# Redesigning a minibinder for 2-hydroxychromene-2-carboxylate isomerase

The target was a bacterial 2-hydroxychromene-2-carboxylate isomerase.

Target sequence: MKAAVPIEFWFDFSSGYAYFAALEIDALGARVGRAVLWRPYMLGTAFKVTGMRGLSSTPVKGDYARHDWARAARRLGVPFAPPPDHPKIALPATRAFYWIEANHPGHEAPFARDVFRRYYSGALDTSDPDAVAGLAPALGLDRAALRAGLEASAIKERARALGDAAVARGIFGSPFFMIDGEPFWGWDRLPMLEDWARSGGW

Starting binder sequence: NFPDLHDISNYLDDPEDFAELLAEILEAIGSASDKKDREKYKKLFKKVAKNFKRNFPDDDDKKVLKLIKKVEKKFKKLQ

Predicted starting complex, target first:
Amino acid sequence: MKAAVPIEFWFDFSSGYAYFAALEIDALGARVGRAVLWRPYMLGTAFKVTGMRGLSSTPVKGDYARHDWARAARRLGVPFAPPPDHPKIALPATRAFYWIEANHPGHEAPFARDVFRRYYSGALDTSDPDAVAGLAPALGLDRAALRAGLEASAIKERARALGDAAVARGIFGSPFFMIDGEPFWGWDRLPMLEDWARSGGW
Amino acid sequence: NFPDLHDISNYLDDPEDFAELLAEILEAIGSASDKKDREKYKKLFKKVAKNFKRNFPDDDDKKVLKLIKKVEKKFKKLQ
Repeated sequence: MKAAVPIEFWFDFSSGYAYFAALEIDALGARVGRAVLWRPYMLGTAFKVTGMRGLSSTPVKGDYARHDWARAARRLGVPFAPPPDHPKIALPATRAFYWIEANHPGHEAPFARDVFRRYYSGALDTSDPDAVAGLAPALGLDRAALRAGLEASAIKERARALGDAAVARGIFGSPFFMIDGEPFWGWDRLPMLEDWARSGGW
Repeated sequence: NFPDLHDISNYLDDPEDFAELLAEILEAIGSASDKKDREKYKKLFKKVAKNFKRNFPDDDDKKVLKLIKKVEKKFKKLQ
């Protein structure tokens, strides 16, 4: 039996649908016997190639997206109170993720879940590197070390290189999933991804 | 084009992309015929510049920082 290759979960922290995906992706992975590899990246890398723009600022669609996020949150019973000026840049949180992965492997997904939870409950300014570093103590991590890590050239280079490589592989959205080379774009594709994992594809 | 000028900087991680965006916004400010649009683009410029400063404070960005300073100088002339 072929196990082992993780489901890749690519996302920008500032994506409303990625928040909802983040709530379920590990449980989906467990149901199908697959680990989940969390991969934050900055969507601007994809936008340069696709010509797309963020949903919040897309004419007409932005109003729909805000409505849809609110009703999805009510249906799921989860908070949805992003800041009034959403989306805020999440580059500090993305860099923090990769610093944690490099220096404290196994803590990066819990960190990412904390970022999503706090941002969408109004408790975190993702654009503020000091606020992002402030999440470290709850995970048993050194706040000052994480704060310094956000400025490390190696971390900045790795975060950007992973995003560039993702786009080169055809990844362009958030949330975006890869399983055995098969791409799925969007939170609403998770049921199909699960069927694909169980059946081996079609 | 001005319909495509929006705060894409919330998604960027490359300092050269910030410099390019700031230059495009500056051009939009200079070309705007309507005070309302000009003030909108001035606010956008300030927000994009703030995002840059928060994420690229160290000296491995000095080349792009010089470009940003040049664009900010031109922005002050248009205020």

All structures and effects of sequence changes were predicted by computer, not measured.

## Helix 1, helix 2 and the far end of helix 3

With N10D, D13V and R54W, the binder was predicted to grip the target far worse than the starting sequence. Its Asn10 had hydrogen-bonded to the backbone of target Pro87 and Ile89, its Asp13 had rested against target Met42 and Leu91, and its Arg54 had formed a salt bridge with target Asp125. The new design could not be placed reliably.

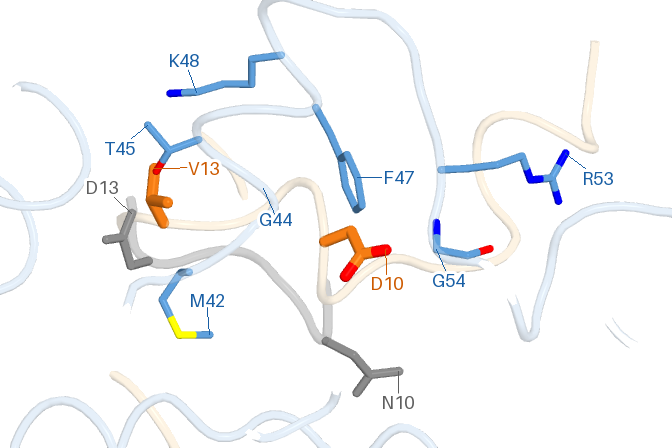
N10D and D13V laid onto the earlier pose, with old side chains gray, new ones orange and target residues, including Met42 and Phe47, blue. Only one of the repeated predictions is pictured each time, with dashes for its possible hydrogen bonds; only those that persist from model to model count as bonds in the text.

Next came S9W, P15Q and D17E; modelled binding dropped sharply. Binder Glu17 kept the salt bridge to target Lys48, and positions 9 and 15 had little contact before or after. Some contacts shifted elsewhere, but none clearly explained the loss.

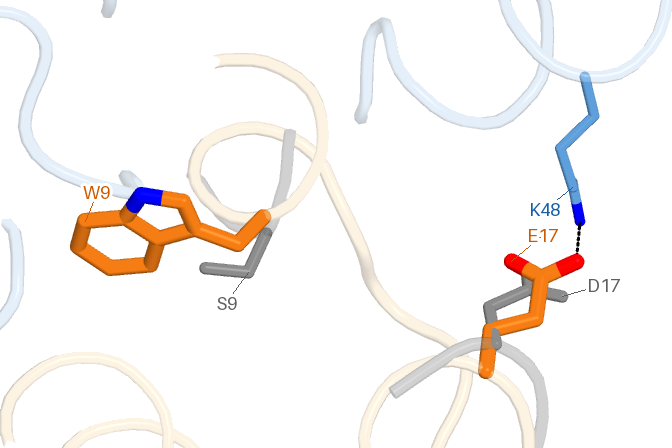
D17E and S9W, shown with target Lys48.

The D17E, F18G and K47L design was expected to bind much less tightly than the parent sequence, still the starting binder. No dependable pose emerged. Binder Phe18 had only grazed target Ile89, but glycine there may have destabilized helix 2.

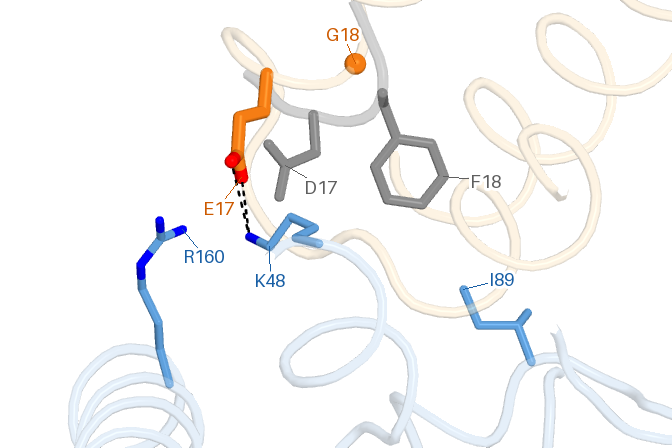
D17E and F18G, with target Lys48, Ile89 and Arg160.

The D13R and F18D design showed far poorer predicted binding, with no clear placement. The backbone of binder Asp13 had hydrogen-bonded to target Arg160, so arginine may have brought like charges together. Replacing a hydrophobic ring with an acid could also have disturbed the fold.

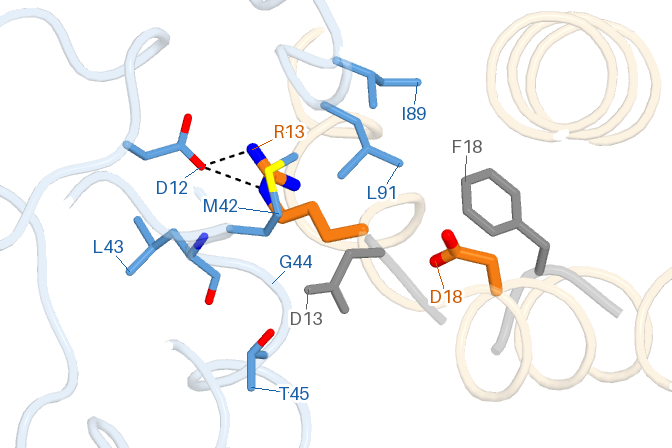
D13R and F18D, with target Met42, Ile89 and Leu91.

With R54F, F56W and D60E, the computed grip was far weaker. Binder Trp56 still touched target Leu91, and binder Glu60 still paired with target Lys156. Phenylalanine at 54 lay against target Asp128 and Pro129 but lost arginine's polar bonds to target Asp125 and Ser127, a plausible source of the damage.

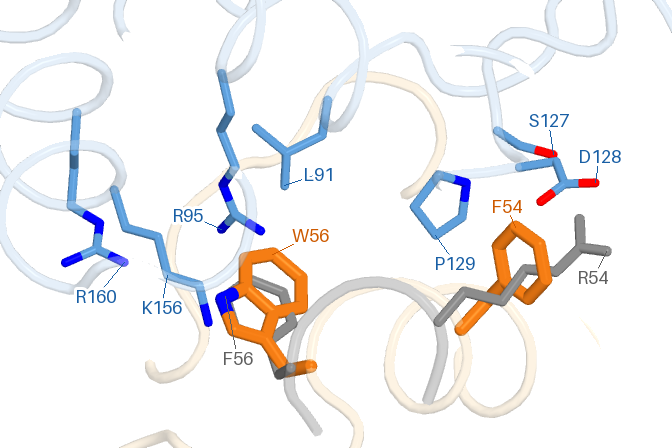
R54F and F56W, with target Leu91, Asp128 and Pro129.

## Around the target's Asp85 to Ile89 loop

H6R and K47R were tried together; predicted binding rose. Binder His6 had leaned on target Arg53, whereas arginine hydrogen-bonded to the backbone of target Asp85. Binder Lys47 had hardly reached that aspartate, but Arg47 made a salt bridge with it and bonded to the backbone of target Asp85 and Pro87. Arginine's broad, hydrogen-donating tip probably suited this loop's oxygens, though neither change was tested alone. Both entered the parent sequence.

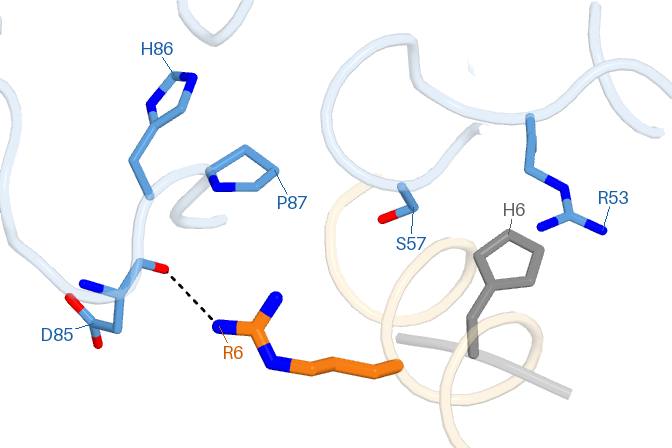
H6R, with target Arg53, Asp85 and Pro87.

The D7N, N10D and D59V design was expected to bind far less tightly than this new parent, and its position was uncertain. Binder Asp7 had hydrogen-bonded to target Gly54 and Ser57, and binder Asn10 to the backbone of target Pro87. Aspartate lacks asparagine's hydrogen-bond donor, which may have mattered.

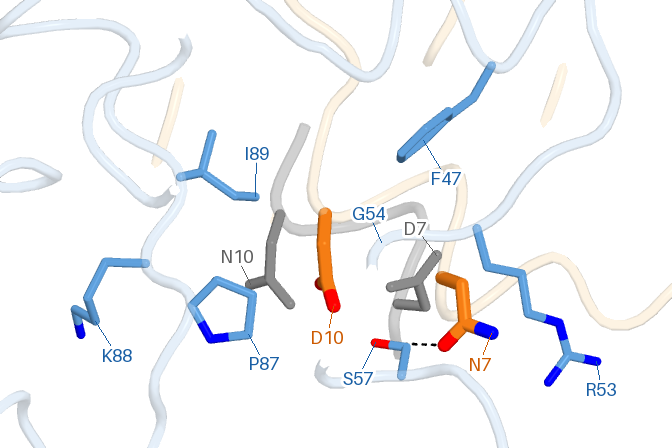
D7N and N10D, with target Gly54, Ser57 and Pro87.

The S9E, L12Q and F56E design showed much poorer modelled binding and no reliable pose. All three original residues had only brushed the target, so lost contacts explained little. Making two hydrophobic positions polar may have loosened the binder itself.

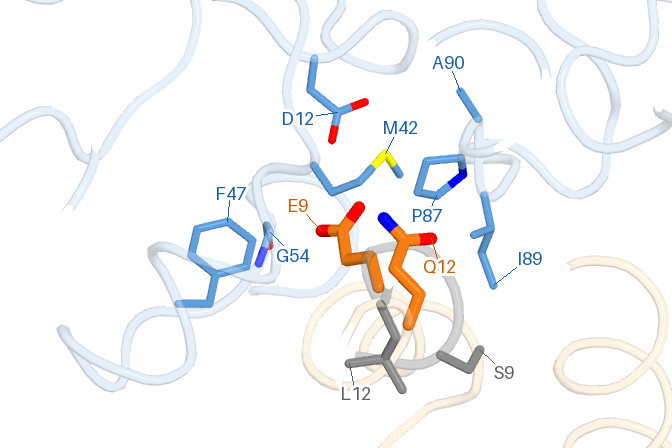
L12Q and S9E, with target Met42, Pro87 and Ile89.

With N10F and L12H, the binder was predicted to hold on far worse and could not be positioned with confidence. Phenylalanine could not supply the side-chain hydrogen bond from binder Asn10 to target Pro87, although losing the leucine may also have contributed.

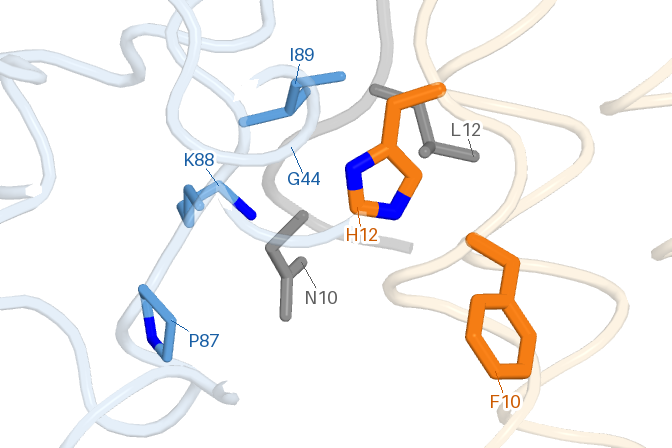
N10F and L12H laid onto the earlier pose, with target Pro87, Lys88 and Ile89.

L12V, D14Q and R47Y followed; computed binding fell steeply, leaving no trustworthy pose. Binder Leu12 and Asp14 had made only glancing contact. One likely cost was the salt bridge to target Asp85, which an uncharged tyrosine could not make.

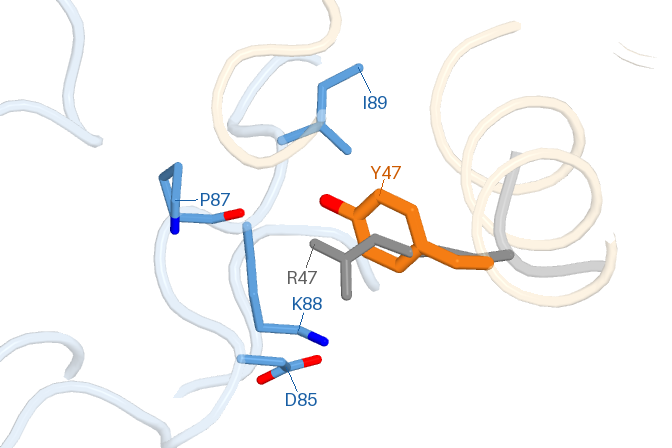
R47Y laid onto the earlier pose, with target Asp85, Pro87 and Lys88.

## Along helix 1 and into its loop

The D4W and Y11F design was expected to bind about as well as the parent sequence, and was not kept. Binder Trp4 replaced a salt bridge to target Arg53 with simple packing. Binder Phe11, like the tyrosine, nestled against target Asp12, Leu43 and Phe47 and kept a backbone hydrogen bond with target Gly44, suggesting that the hydroxyl was dispensable.

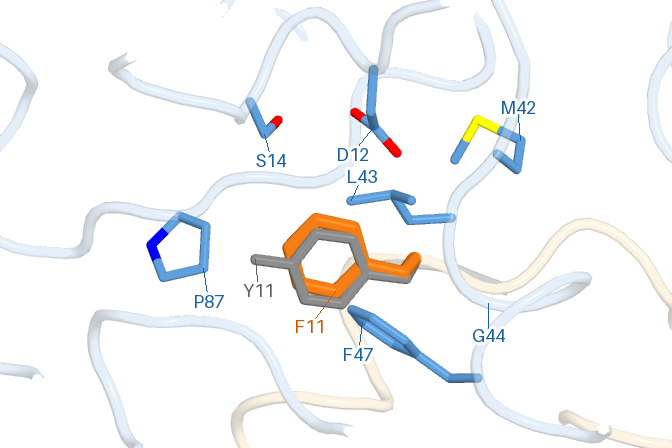
Y11F, with target Asp12, Leu43, Gly44 and Phe47.

The P3A, L12I and P57S design showed better predicted binding and became the parent sequence. The new residues only skimmed the target. Elsewhere, binder Asp60 gained packing against target Lys156, while binder Asn10 lost its hydrogen bond to target Pro87. These contacts did not explain the gain; perhaps removing two prolines let the backbone settle differently.

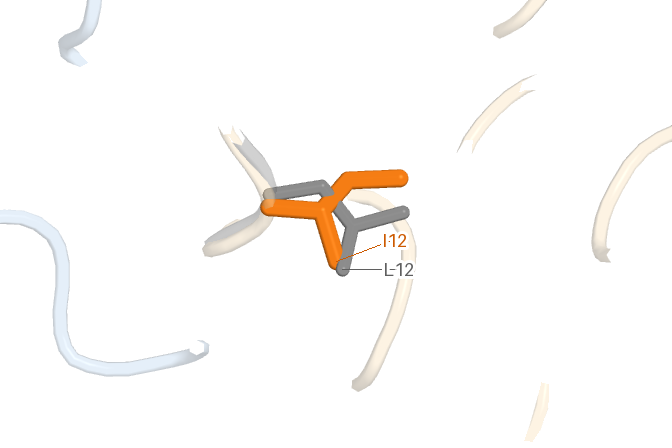
L12I, with no target residue close enough to be drawn.

With D7E, N10E and R54V, the modelled grip was far worse than the updated parent's, and the binder sat differently. Its residue 7 left target Arg53, Gly54 and Ser57 to pair with target Arg95, while its residue 10 left target Pro87 for Arg160. Binder Val54 kept none of arginine's contacts. New salt bridges were thus no guarantee of a better interface.

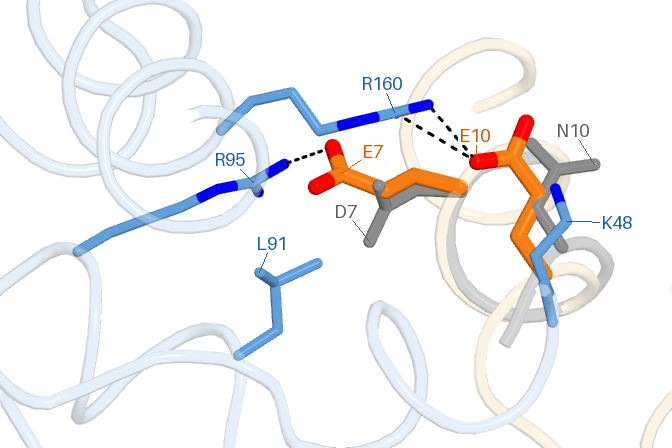
D7E and N10E, with the old binder laid onto the new pose near target Arg95 and Arg160.

## The target's Ser127 loop and Phe47 patch

D14E and R54K were tried next; predicted binding dropped. Binder Arg54 had hydrogen-bonded to target Ser127 and paired with target Asp128, but lysine merely touched target Pro129, suggesting that positive charge alone was insufficient. Binder residue 14 also switched its salt bridge from target Arg160 to Lys48 and approached the like-charged target Asp164, so either change could have hurt.

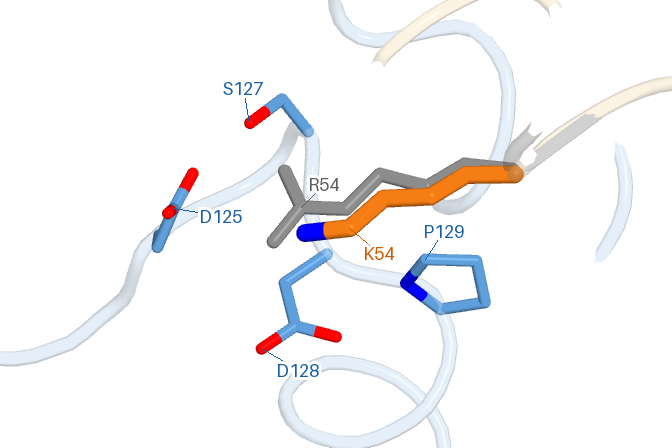
R54K, with target Ser127, Asp128 and Pro129.

The D7F and L26A design was expected to bind about as tightly as the parent sequence, which stayed in place. Binder residue 7 gave up its hydrogen bonds to lie against target Phe47, while binder Asn10 regained its bond to target Pro87. Gains and losses may have balanced. Binder position 26 made no lasting contact either way.

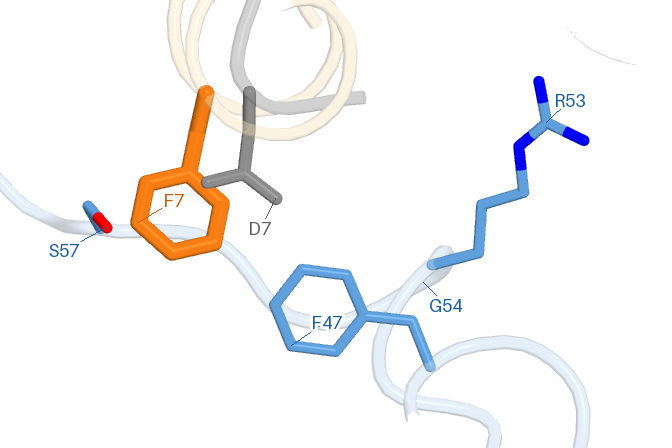
D7F, with target Phe47, Arg53, Gly54 and Ser57.

The D14E, R54E and N55H design showed poorer computed binding. Binder His55 kept asparagine's contacts and added others, including a hydrogen bond to the backbone of target Ser127. However, binder Glu54 and Glu14 sat near target Asp128 and Asp164, respectively, and repulsion plus the loss of arginine's bonds may have outweighed any benefit.

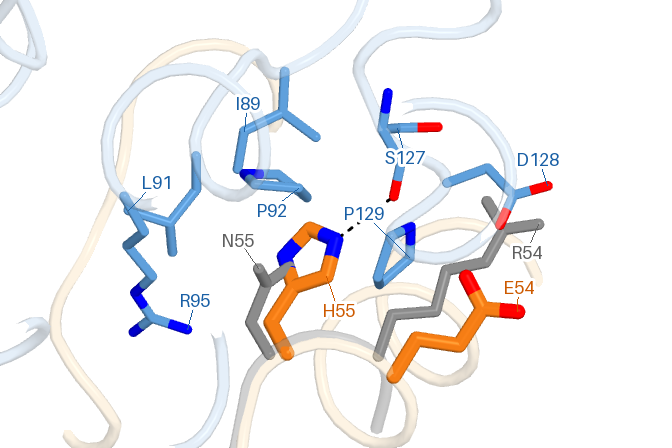
N55H and R54E, with target Leu91, Arg95, Ser127 and Asp128.

With N1D, Y11L and F56I, the predicted grip was far weaker and the pose unresolved. Leucine may have been a poor substitute for the flat ring against target Leu43 and Phe47. The binder also lost the Phe56 ring that had rested on target Leu91, so the cause remained uncertain.

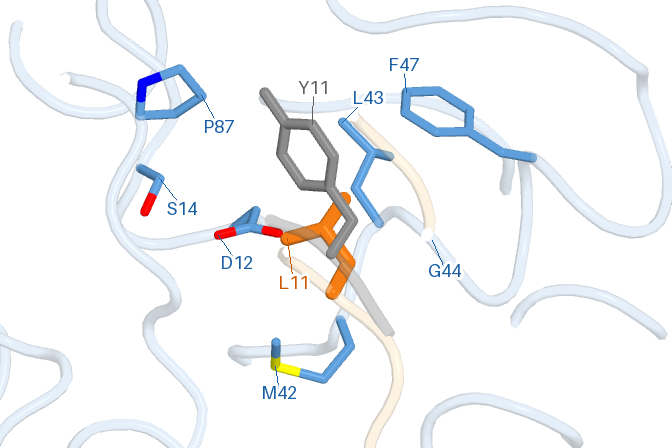
Y11L, with target Asp12, Leu43 and Phe47.

Y11E, N51E and N55R were tried; modelled binding fell sharply, with no credible placement. Glutamate at binder position 11 would have put a negative charge beside target Asp12 and the hydrophobic Leu43 and Phe47. The two binder asparagines had touched target Ile89, Leu91 and Pro92, a nonpolar surface probably also ill-suited to added charges.

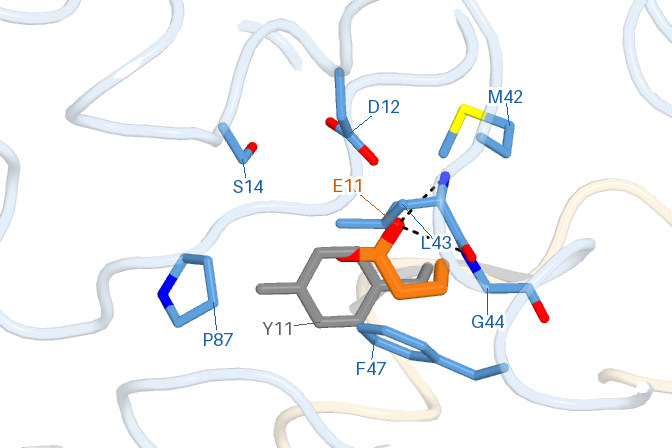
Y11E, with target Asp12, Leu43, Gly44 and Phe47.

## The whole interface

The best design carried P3A, H6R, L12I, K47R and P57S. It was predicted to bind far better than the starting sequence, with a confidently modelled interface.

Final binder sequence: NFADLRDISNYIDDPEDFAELLAEILEAIGSASDKKDREKYKKLFKRVAKNFKRNFSDDDDKKVLKLIKKVEKKFKKLQ

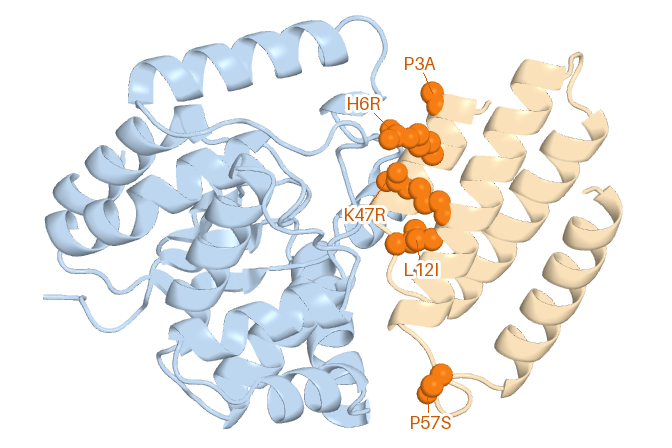
The final complex, with the target pale blue, the binder pale orange and side chains that differ from the start as orange spheres.

Because changes always came in groups, the preferences of single positions remained inferences. The predictions favored arginines at binder positions 6 and 47, facing the target's Asp85 loop, and at 54, facing target Ser127 and Asp128. They also favored an aromatic ring, tyrosine or phenylalanine, at binder position 11 against target Leu43 and Phe47.

Around these, the favored binder kept Asn10 against target Pro87, and Asp13, Asn51, Asn55 and Phe56 along the target's Ile89 to Pro92 stretch. Its aspartates at 4, 14, 17 and 60 paired with target Arg53, Arg160, Lys48 and Lys156, respectively. Binder positions 4 and 7 tolerated aromatic replacements, and isoleucine at 12 did well alongside the removal of prolines at 3 and 57.

The predictions disfavored designs that replaced binder Asn10, Asp13 or Arg54 (even with lysine at 54), removed the rings at binder positions 11, 18 or 56, or put acids beside target Asp12, Asp128 or Asp164.